Biochemist: The target is acyl carrier protein from Campylobacter: MEKILEIVSRISKISKKDLIAHADDPMQWSSFTHIEIIMALEEEFECVFDENEIIEMKTLNKIHHFVEKKIDQ

The starting antibody Fv is: VH: QVQLQQPGAELVKPGTSMKLSCKASGYTPKYPVYHWVKQRPGQGLEWIGMILPYFDIIKYNENFKSKATLTVDKSSSTAYMQFSSLTSEDSAVYYCVRTVPFSAKRETEEVYWGQGTTLTVSS VL: DIVLTQSPASLAVSLGQRATISCRASESLESQGFSLLHWYQQKPGQPPKLLIFRASSLQSGIPVRFSGSGSRTDFTLTINPVEADDVATYYCHQSLEGRWTFGSGTKLEIK

The predicted pose of the binder on its target:
């Protein structure tokens, strides 16, 4: 969680405090920023997300869910 | 090796529409970004726009929104730029450029330039 | 839109001397701790060639006499020592959020 939070905060430029406070809210970053976040998560956790997963990864809690699921595979 | 293949030259009349191609060969990344750049003779570089086909992300320089339309054929890794109604102001070299979104973890810069298409719009 | 102001427009330098080219951005180019400012060399009839990426990183195959410095809004390309092969036009380039801007270029000549 802490590494995921660091990556999302750094790329989105939204503070960790605000991300946690709105962890279930749809993300308010551009589509280009979204791809940058996904790419950074794939690089950090050495995994690959498919298109259906990426579409669902629009909140902090959803991002955490899908990353955890890939790590457990 | 990665290469971006563009036609060398095109000669067209004013008022016509035209579609320039840029075929990428070799390795293709998961998130390719194709940019187009204009350069008139003896002038600087002007960014036209970009397309990231994975999620249909398209961005244009405001000055080119009514002039150019960007598309990509994913199956052939070919980027296209279509002009509306050409004028002599459109005479220039047009480069296609392929890159990827920024990643702080990468220690190298992935950027490939085509050789450019020289477009001449003349009566 | 981010504007890149490049200076000088032209520069004449003796062989073996130092050339310095400046680029200023209208807003910060920082992303994830890097400045997304790049330097290109262009010779007539050729596409631009990447020299320096992310302000200060030397592209593979580029001589060490090219170097970049600066951050956020103020950037410098240094060529030291200048060689005859360096006659070209030089452009700064920013790539923040996929929206590109180029400086107006600096033409380098040998005295």
């Amino acid at each position: 969680m802490e590494k995921i939070l660091e990556i999302v905060s750094r790329i989105s430029k939204i503070s960790k405090k605000d991300l946690i406070a709105h962890a279930d809210d749809p993300m308010q970053w551009s589509s280009f920023t979204h791809i940058e976040i996904i790419m950074a998560l794939e690089e950090e956790f050495e995994c690959v997300f498919d298109e259906n997963e990426i579409i669902e990864m629009k909140t902090l809690n959803k991002i955490h869910h899908f990353v955890e699921k890939k790590i457990d595979q | 090796q990665v290469q971006l293949q563009q036609p060398g030259a095109e000669l067209v009349k004013p008022g016509t529409s035209m579609k320039l191609s840029c075929k990428a060969s070799g390795y293709t990344p998961k998130y390719p970004v194709y940019h187009w750049v204009k350069q008139r003779p003896g002038q600087g570089l002007e960014w036209i726009g970009m397309i990231l086909p994975y999620f249909d992300i398209i961005k244009y320089n405001e000055n080119f929104k009514s002039k150019a339309t960007l598309t990509v054929d994913k199956s052939s890794s070919t980027a296209y730029m279509q002009f509306s109604s050409l004028t002599s102001e459109d005479s220039a070299v047009y480069y296609c450029v392929r890159t990827v979104p920024f990643s702080a973890k990468r220690e190298t810069e992935e950027v490939y330039w085509g050789q450019g298409t020289t477009l001449t719009v003349s009566s | 839109d981010i504007v890149l102001t490049q200076s000088p427009a032209s520069l004449a330098v003796s062989l073996g001397q130092r050339a310095t080219i400046s680029c200023r951005a209208s807003e910060s180019l920082e992303s994830q701790g890097f400045s997304l400012l790049h330097w290109y060399q262009q010779k007539p009839g050729q596409p631009p060639k990447l020299l320096i990426f992310r302000a200060s990183s030397l592209q593979s195959g580029i001589p060490v006499r090219f170097s970049g410095s600066g951050s956020r809004t103020d950037f410098t390309l240094t060529i030291n020592p200048v060689e005859a092969d360096d006659v070209a036009t030089y452009y700064c380039h920013q790539s923040l959020e996929g929206r590109w801007t180029f400086g107006s270029g600096t033409k380098l000549e040998i005295k």

Structural biologist: All the structures and binding effects here are computed predictions, and none comes from an experiment.

Biochemist: Numbering each chain sequentially, with H: and L: for the antibody's heavy and light chains and no prefix for the target, what does H:F55L do?

Structural biologist: H:Phe55, in CDR-H2, rests against target Ile35 and Ile54. Predicted binding is stronger with leucine, so this design becomes the baseline. H:Leu55 meets Ile35, Glu51 and Ile55, while H:Tyr31 reaches Ile54 and H:Tyr54 settles against Glu51, hydrogen-bonding to its backbone. The smaller hydrophobic side chain probably lets its neighbors fit more closely.

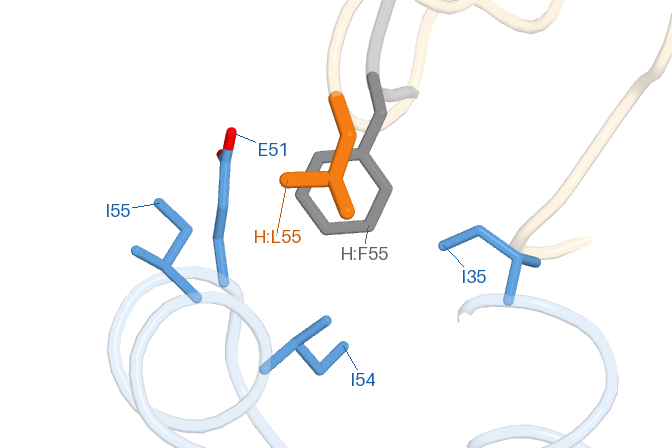
H:F55L, with the old side chain in gray, the new one in orange, and target Ile35, Glu51, Ile54 and Ile55 in blue. Each close-up shows one of several predicted models, with close polar atoms joined by dashes; the text goes by what most predictions agree on, which may be fewer bonds.

Biochemist: What about H:K105R, in CDR-H3?

Structural biologist: H:Lys105 forms a salt bridge with target Glu44. The prediction is essentially unchanged, so lysine stays. Arginine keeps the bridge, lies against Glu43 and hydrogen-bonds to its backbone, which apparently adds little.

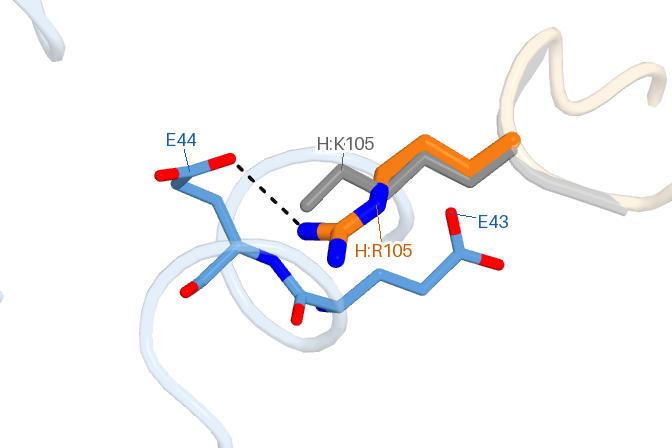
H:K105R with target Glu43 and Glu44.

Biochemist: And L:E30D, on the light chain?

Structural biologist: L:Glu30, in CDR-L1, hydrogen-bonds through its backbone to target Lys13. The swap is predicted to be tolerated, without a gain, and is not kept. The shorter aspartate only grazes Lys13, suggesting that the bond matters little.

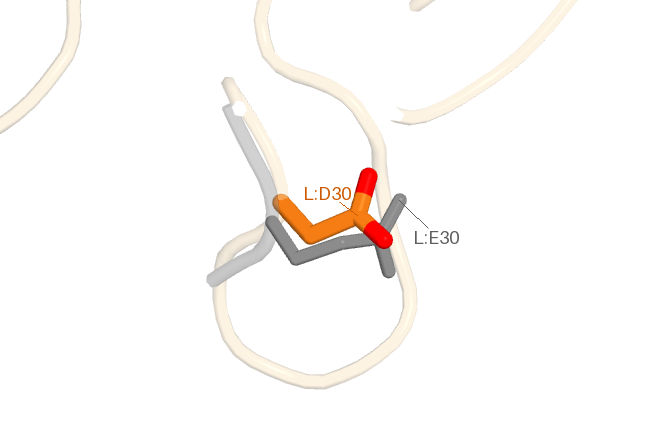
L:E30D, with no target residue near enough to draw.

Biochemist: L:E97V removes a charge. How does that fare?

Structural biologist: L:Glu97, in CDR-L3, makes a hydrogen bond to target Ser30. This design comes out level with the baseline, which stands. Valine gives up the bond and just brushes Phe32 and Thr33, so that polar contact seems dispensable.

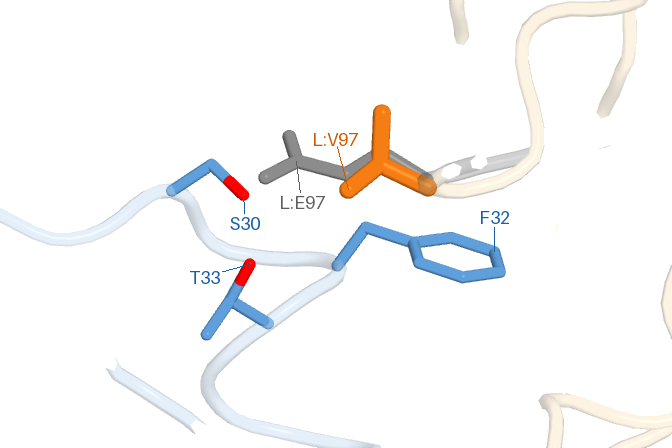
L:E97V with target Ser30, Phe32 and Thr33.

Biochemist: What happens with H:L55R?

Structural biologist: H:Leu55 sits against target Ile35, Glu51 and Ile55. Arginine is strongly disfavored by the calculation, and leucine stays. The leucine's contacts vanish and the new positive charge lands near target Lys58. H:Tyr54 picks up Ile35 but loses its hydrogen bond to Glu51, and H:Tyr31 loses Ile54. Charge repulsion and lost hydrophobic packing are the likely costs.

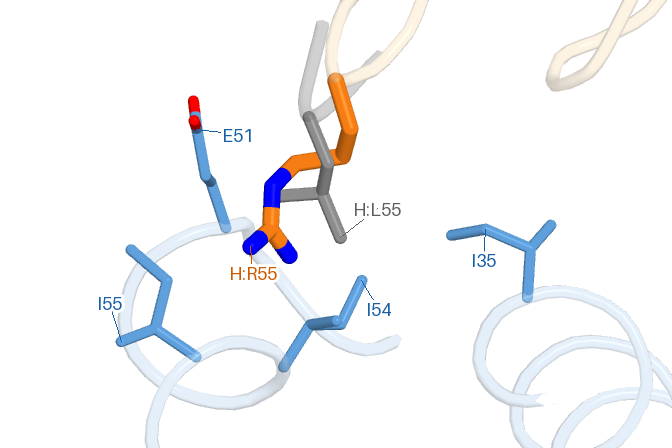
H:L55R with target Ile35, Glu51, Ile54 and Ile55.

Biochemist: How about an aromatic ring, with H:K105Y?

Structural biologist: That replaces the lysine paired with target Glu44. The modelled interaction is about as strong as before, so the baseline holds. Tyrosine lies along Ala40, Glu43 and Glu44 and hydrogen-bonds to Glu44. Either these contacts compensate or the salt bridge is worth little.

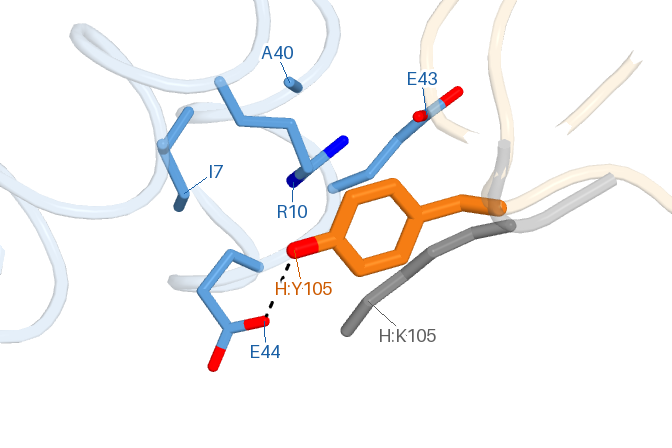
H:K105Y with target Ile7, Arg10, Ala40, Glu43 and Glu44.

Biochemist: What does H:Y31K do in CDR-H1?

Structural biologist: H:Tyr31 contacts target Ile35, Met39, Glu42 and Ile54, with a hydrogen bond to Glu42. Predicted binding is much weaker, and the swap is dropped. Lysine still touches Ile35 and Met39 and forms a salt bridge with Glu42, but misses Ile54. Meanwhile, H:Lys30 loses its own bridge to Glu42 and its bond to the Phe49 backbone, and H:Pro101 leaves Phe32. The new lysine may compete with its neighbor while filling the ring's space poorly.

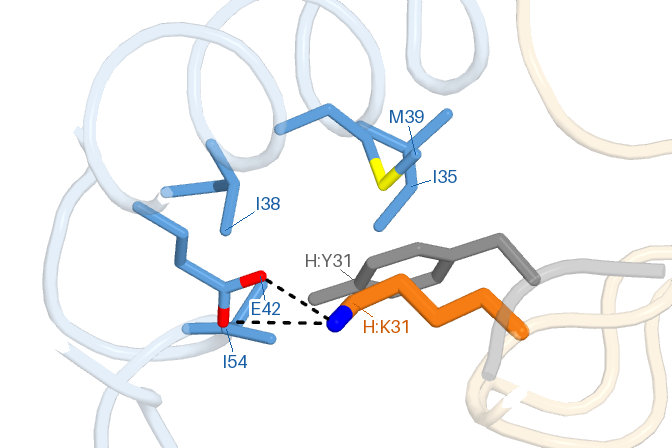
H:Y31K with target Ile35, Ile38, Met39, Glu42 and Ile54.

Biochemist: And H:Y54L, in CDR-H2?

Structural biologist: H:Tyr54 leans on target Glu51 and Ile54 and hydrogen-bonds to the Glu51 backbone. Leucine comes out ahead in the prediction and joins H:F55L in the baseline. It touches only Glu51, without the hydrogen bond, and H:Leu55 loses its contact with that residue. The contacts do not explain this gain.

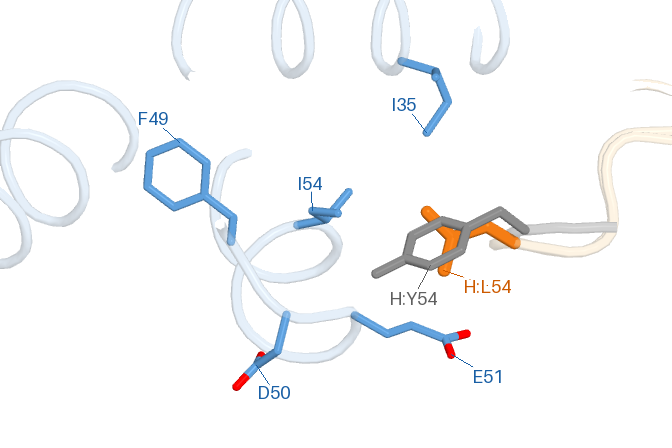
H:Y54L with target Ile35, Phe49, Asp50, Glu51 and Ile54.

Biochemist: What about a small polar residue, with H:Y31S?

Structural biologist: The tyrosine still spans target Ile35, Met39, Glu42 and Ile54. Serine is predicted to be highly damaging, so tyrosine stays. H:Ser31 reaches only Ile35. H:Leu52 and H:Pro101 lose Phe32, and H:Leu55 loses Ile55, although H:Lys74 gains a salt bridge to Glu51 and H:Pro101 gains Ile35. Together with the lysine result, this suggests that the ring both fills space and steadies the surrounding interface.

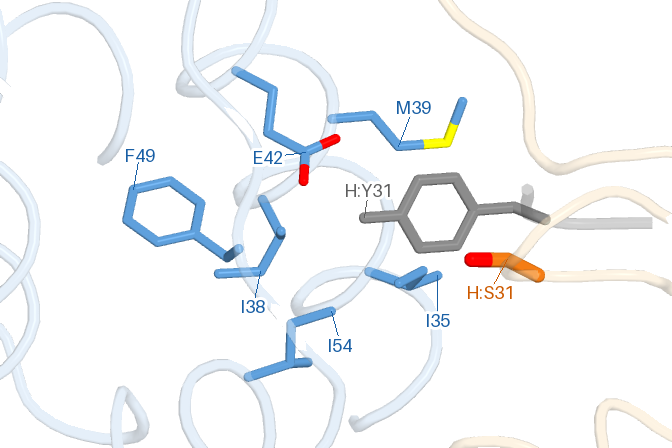
H:Y31S with target Ile35, Ile38, Met39, Glu42, Phe49 and Ile54.

Biochemist: How does L:L58R compare?

Structural biologist: L:Leu58, in CDR-L2, has no lasting contact with the target. The calculation shows no real preference, and leucine remains. Arginine finds no stable partner either, probably because the position lies outside the interface.

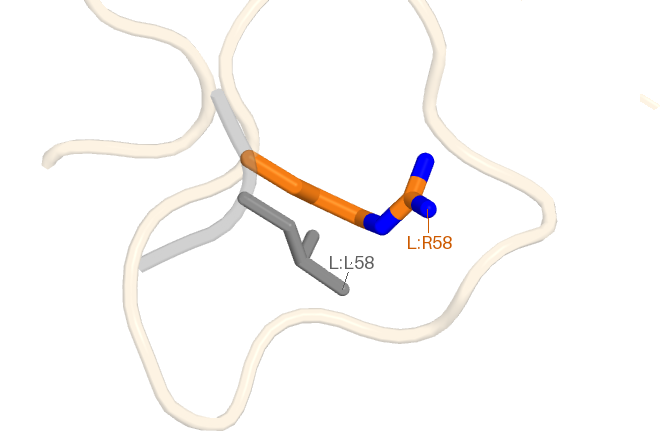
L:L58R, with no target residue near enough to draw.

Biochemist: What follows from H:I57V?

Structural biologist: H:Ile57, in CDR-H2, rests on target Ser31 and Phe32. Predicted binding holds steady, and the baseline is unchanged. Valine keeps both contacts and H:Leu54 gains Ile35, so isoleucine's extra carbon appears unnecessary.

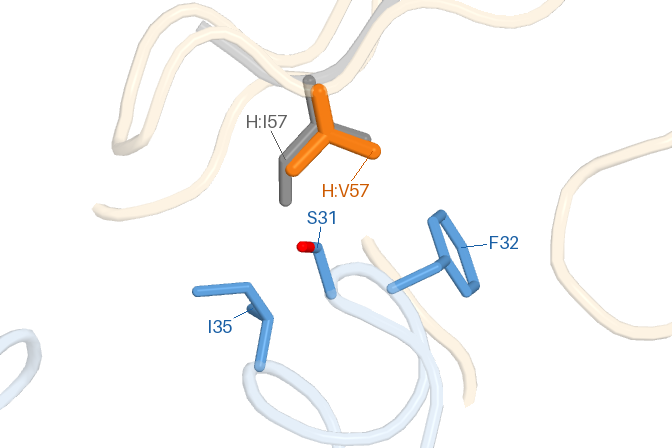
H:I57V with target Ser31, Phe32 and Ile35.

Biochemist: And a larger side chain, with H:L55W?

Structural biologist: H:Leu55 now nestles among target Ile35, Ile54 and Ile55. The modelled interaction gets weaker, so leucine is retained. Tryptophan keeps Ile54 and Ile55 and extends to Met27, Ser31 and His34, but loses Ile35. Since phenylalanine also trails leucine, this patch seems to suit a compact aliphatic group better than a ring.

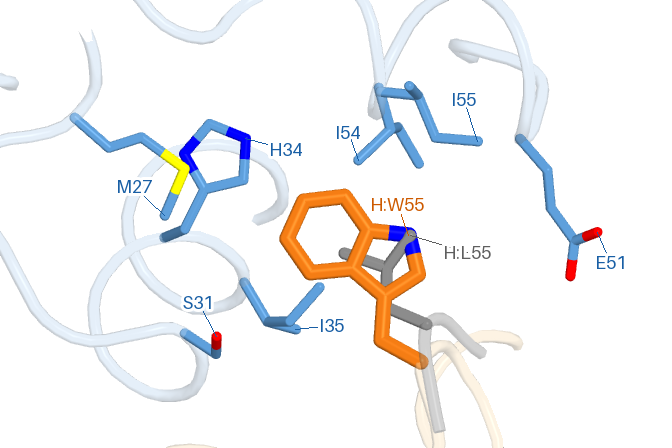
H:L55W with target Met27, Ser31, His34, Ile35, Glu51, Ile54 and Ile55.

Biochemist: What does H:K105Q change?

Structural biologist: H:Lys105 lies against target Glu43 and pairs with Glu44. Glutamine is predicted to be tolerated, with no advantage, and is not carried forward. It keeps only the Glu43 contact, which suggests that the salt bridge contributes little, perhaps because water competes for those charges.

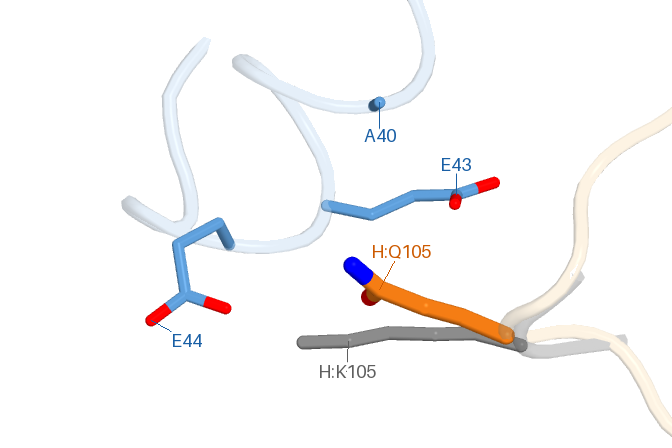
H:K105Q with target Ala40, Glu43 and Glu44.

Biochemist: How about H:F102I, also in CDR-H3?

Structural biologist: H:Phe102 only skims target Glu36. The design is neither favored nor disfavored by the calculation, so the baseline stands. Isoleucine sits more firmly against Glu36, while L:Gln32 loses its hydrogen bond to Arg10. These changes may be minor or may cancel.

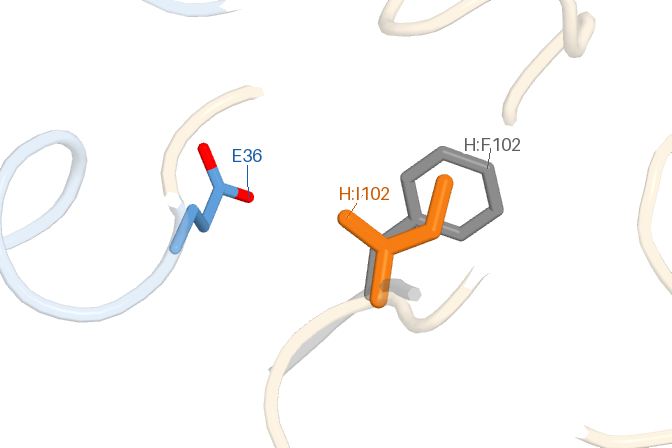
H:F102I with target Glu36.

Biochemist: And proline there, H:F102P?

Structural biologist: Starting from the same light touch on target Glu36, predicted binding again stays about the same, and phenylalanine remains. Proline contacts Phe32 and Glu36, but H:Ile57 loses Phe32, L:Gln32 loses its bond to Arg10, and L:Glu97 approaches the similarly charged Glu36. The aromatic ring does not seem essential here.

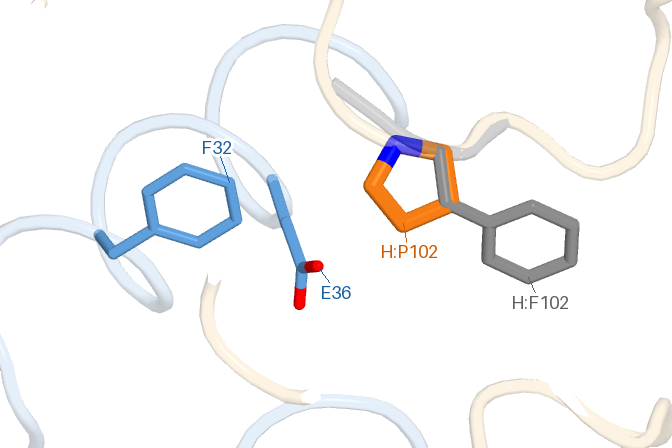
H:F102P with target Phe32 and Glu36.

Biochemist: What does a hydroxyl do, in H:I57T?

Structural biologist: The isoleucine touches target Ser31 and Phe32. Threonine comes out even in the prediction and is not adopted. It keeps both contacts, hydrogen-bonds to Ser31 and reaches Ile35. H:Leu54 gains Ile35 and Ile54, and H:Leu55 gains His34, while H:Pro101 loses Phe32. The added contacts bring no net gain; a beta-branched side chain may be enough here.

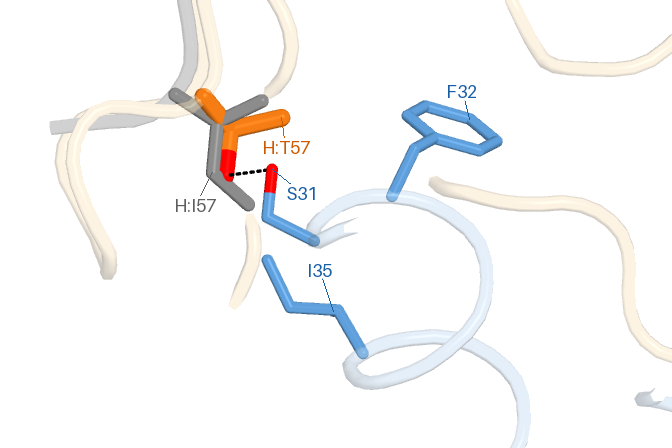
H:I57T with target Ser31, Phe32 and Ile35.

Biochemist: Which design is best overall?

Structural biologist: H:F55L/H:Y54L comes out far ahead of the start in the prediction, with a confidently modelled interface. Its sequence is: VH: QVQLQQPGAELVKPGTSMKLSCKASGYTPKYPVYHWVKQRPGQGLEWIGMILPLLDIIKYNENFKSKATLTVDKSSSTAYMQFSSLTSEDSAVYYCVRTVPFSAKRETEEVYWGQGTTLTVSS VL: DIVLTQSPASLAVSLGQRATISCRASESLESQGFSLLHWYQQKPGQPPKLLIFRASSLQSGIPVRFSGSGSRTDFTLTINPVEADDVATYYCHQSLEGRWTFGSGTKLEIK

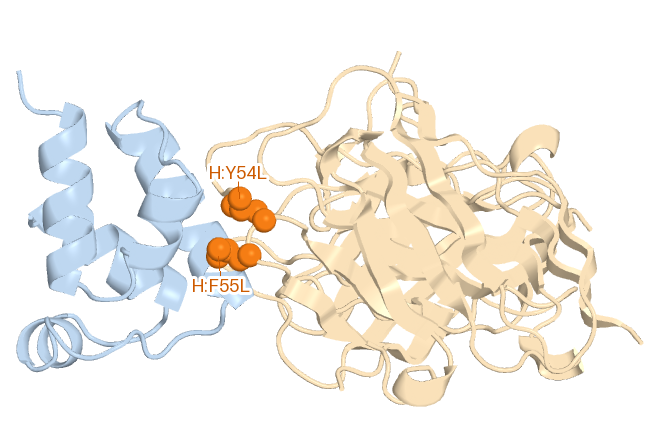
The whole final complex, with the target in pale blue, the binder in pale orange, and H:Leu54 and H:Leu55 as orange spheres.

Biochemist: So what does this target want from a binder?

Structural biologist: The predictions favor well-fitted hydrophobic packing over target Phe32, Ile35, Met39, Ile54 and Ile55. The clearest preferences are H:Tyr31, which combines a ring with a hydrogen bond to Glu42, and the medium-sized aliphatic H:Leu54 and H:Leu55. H:Ile57 can also be valine or threonine.

In the model, H:Met50, H:Leu52 and H:Pro101 surround Phe32, H:Lys30 and H:Arg106 pair with Glu42 and Glu43 respectively, H:Ser103 hydrogen-bonds to Glu43, and L:Gln32 meets Arg10 and Ile11. No swap tests those positions, so their importance is inferred from contacts alone.

Heavy positions 102 and 105 and light positions 30, 58 and 97 accept the swaps tried without benefit. The predictions argue against lysine or serine in place of H:Tyr31, and against an aromatic ring or, especially, a positively charged arginine in place of H:Leu55.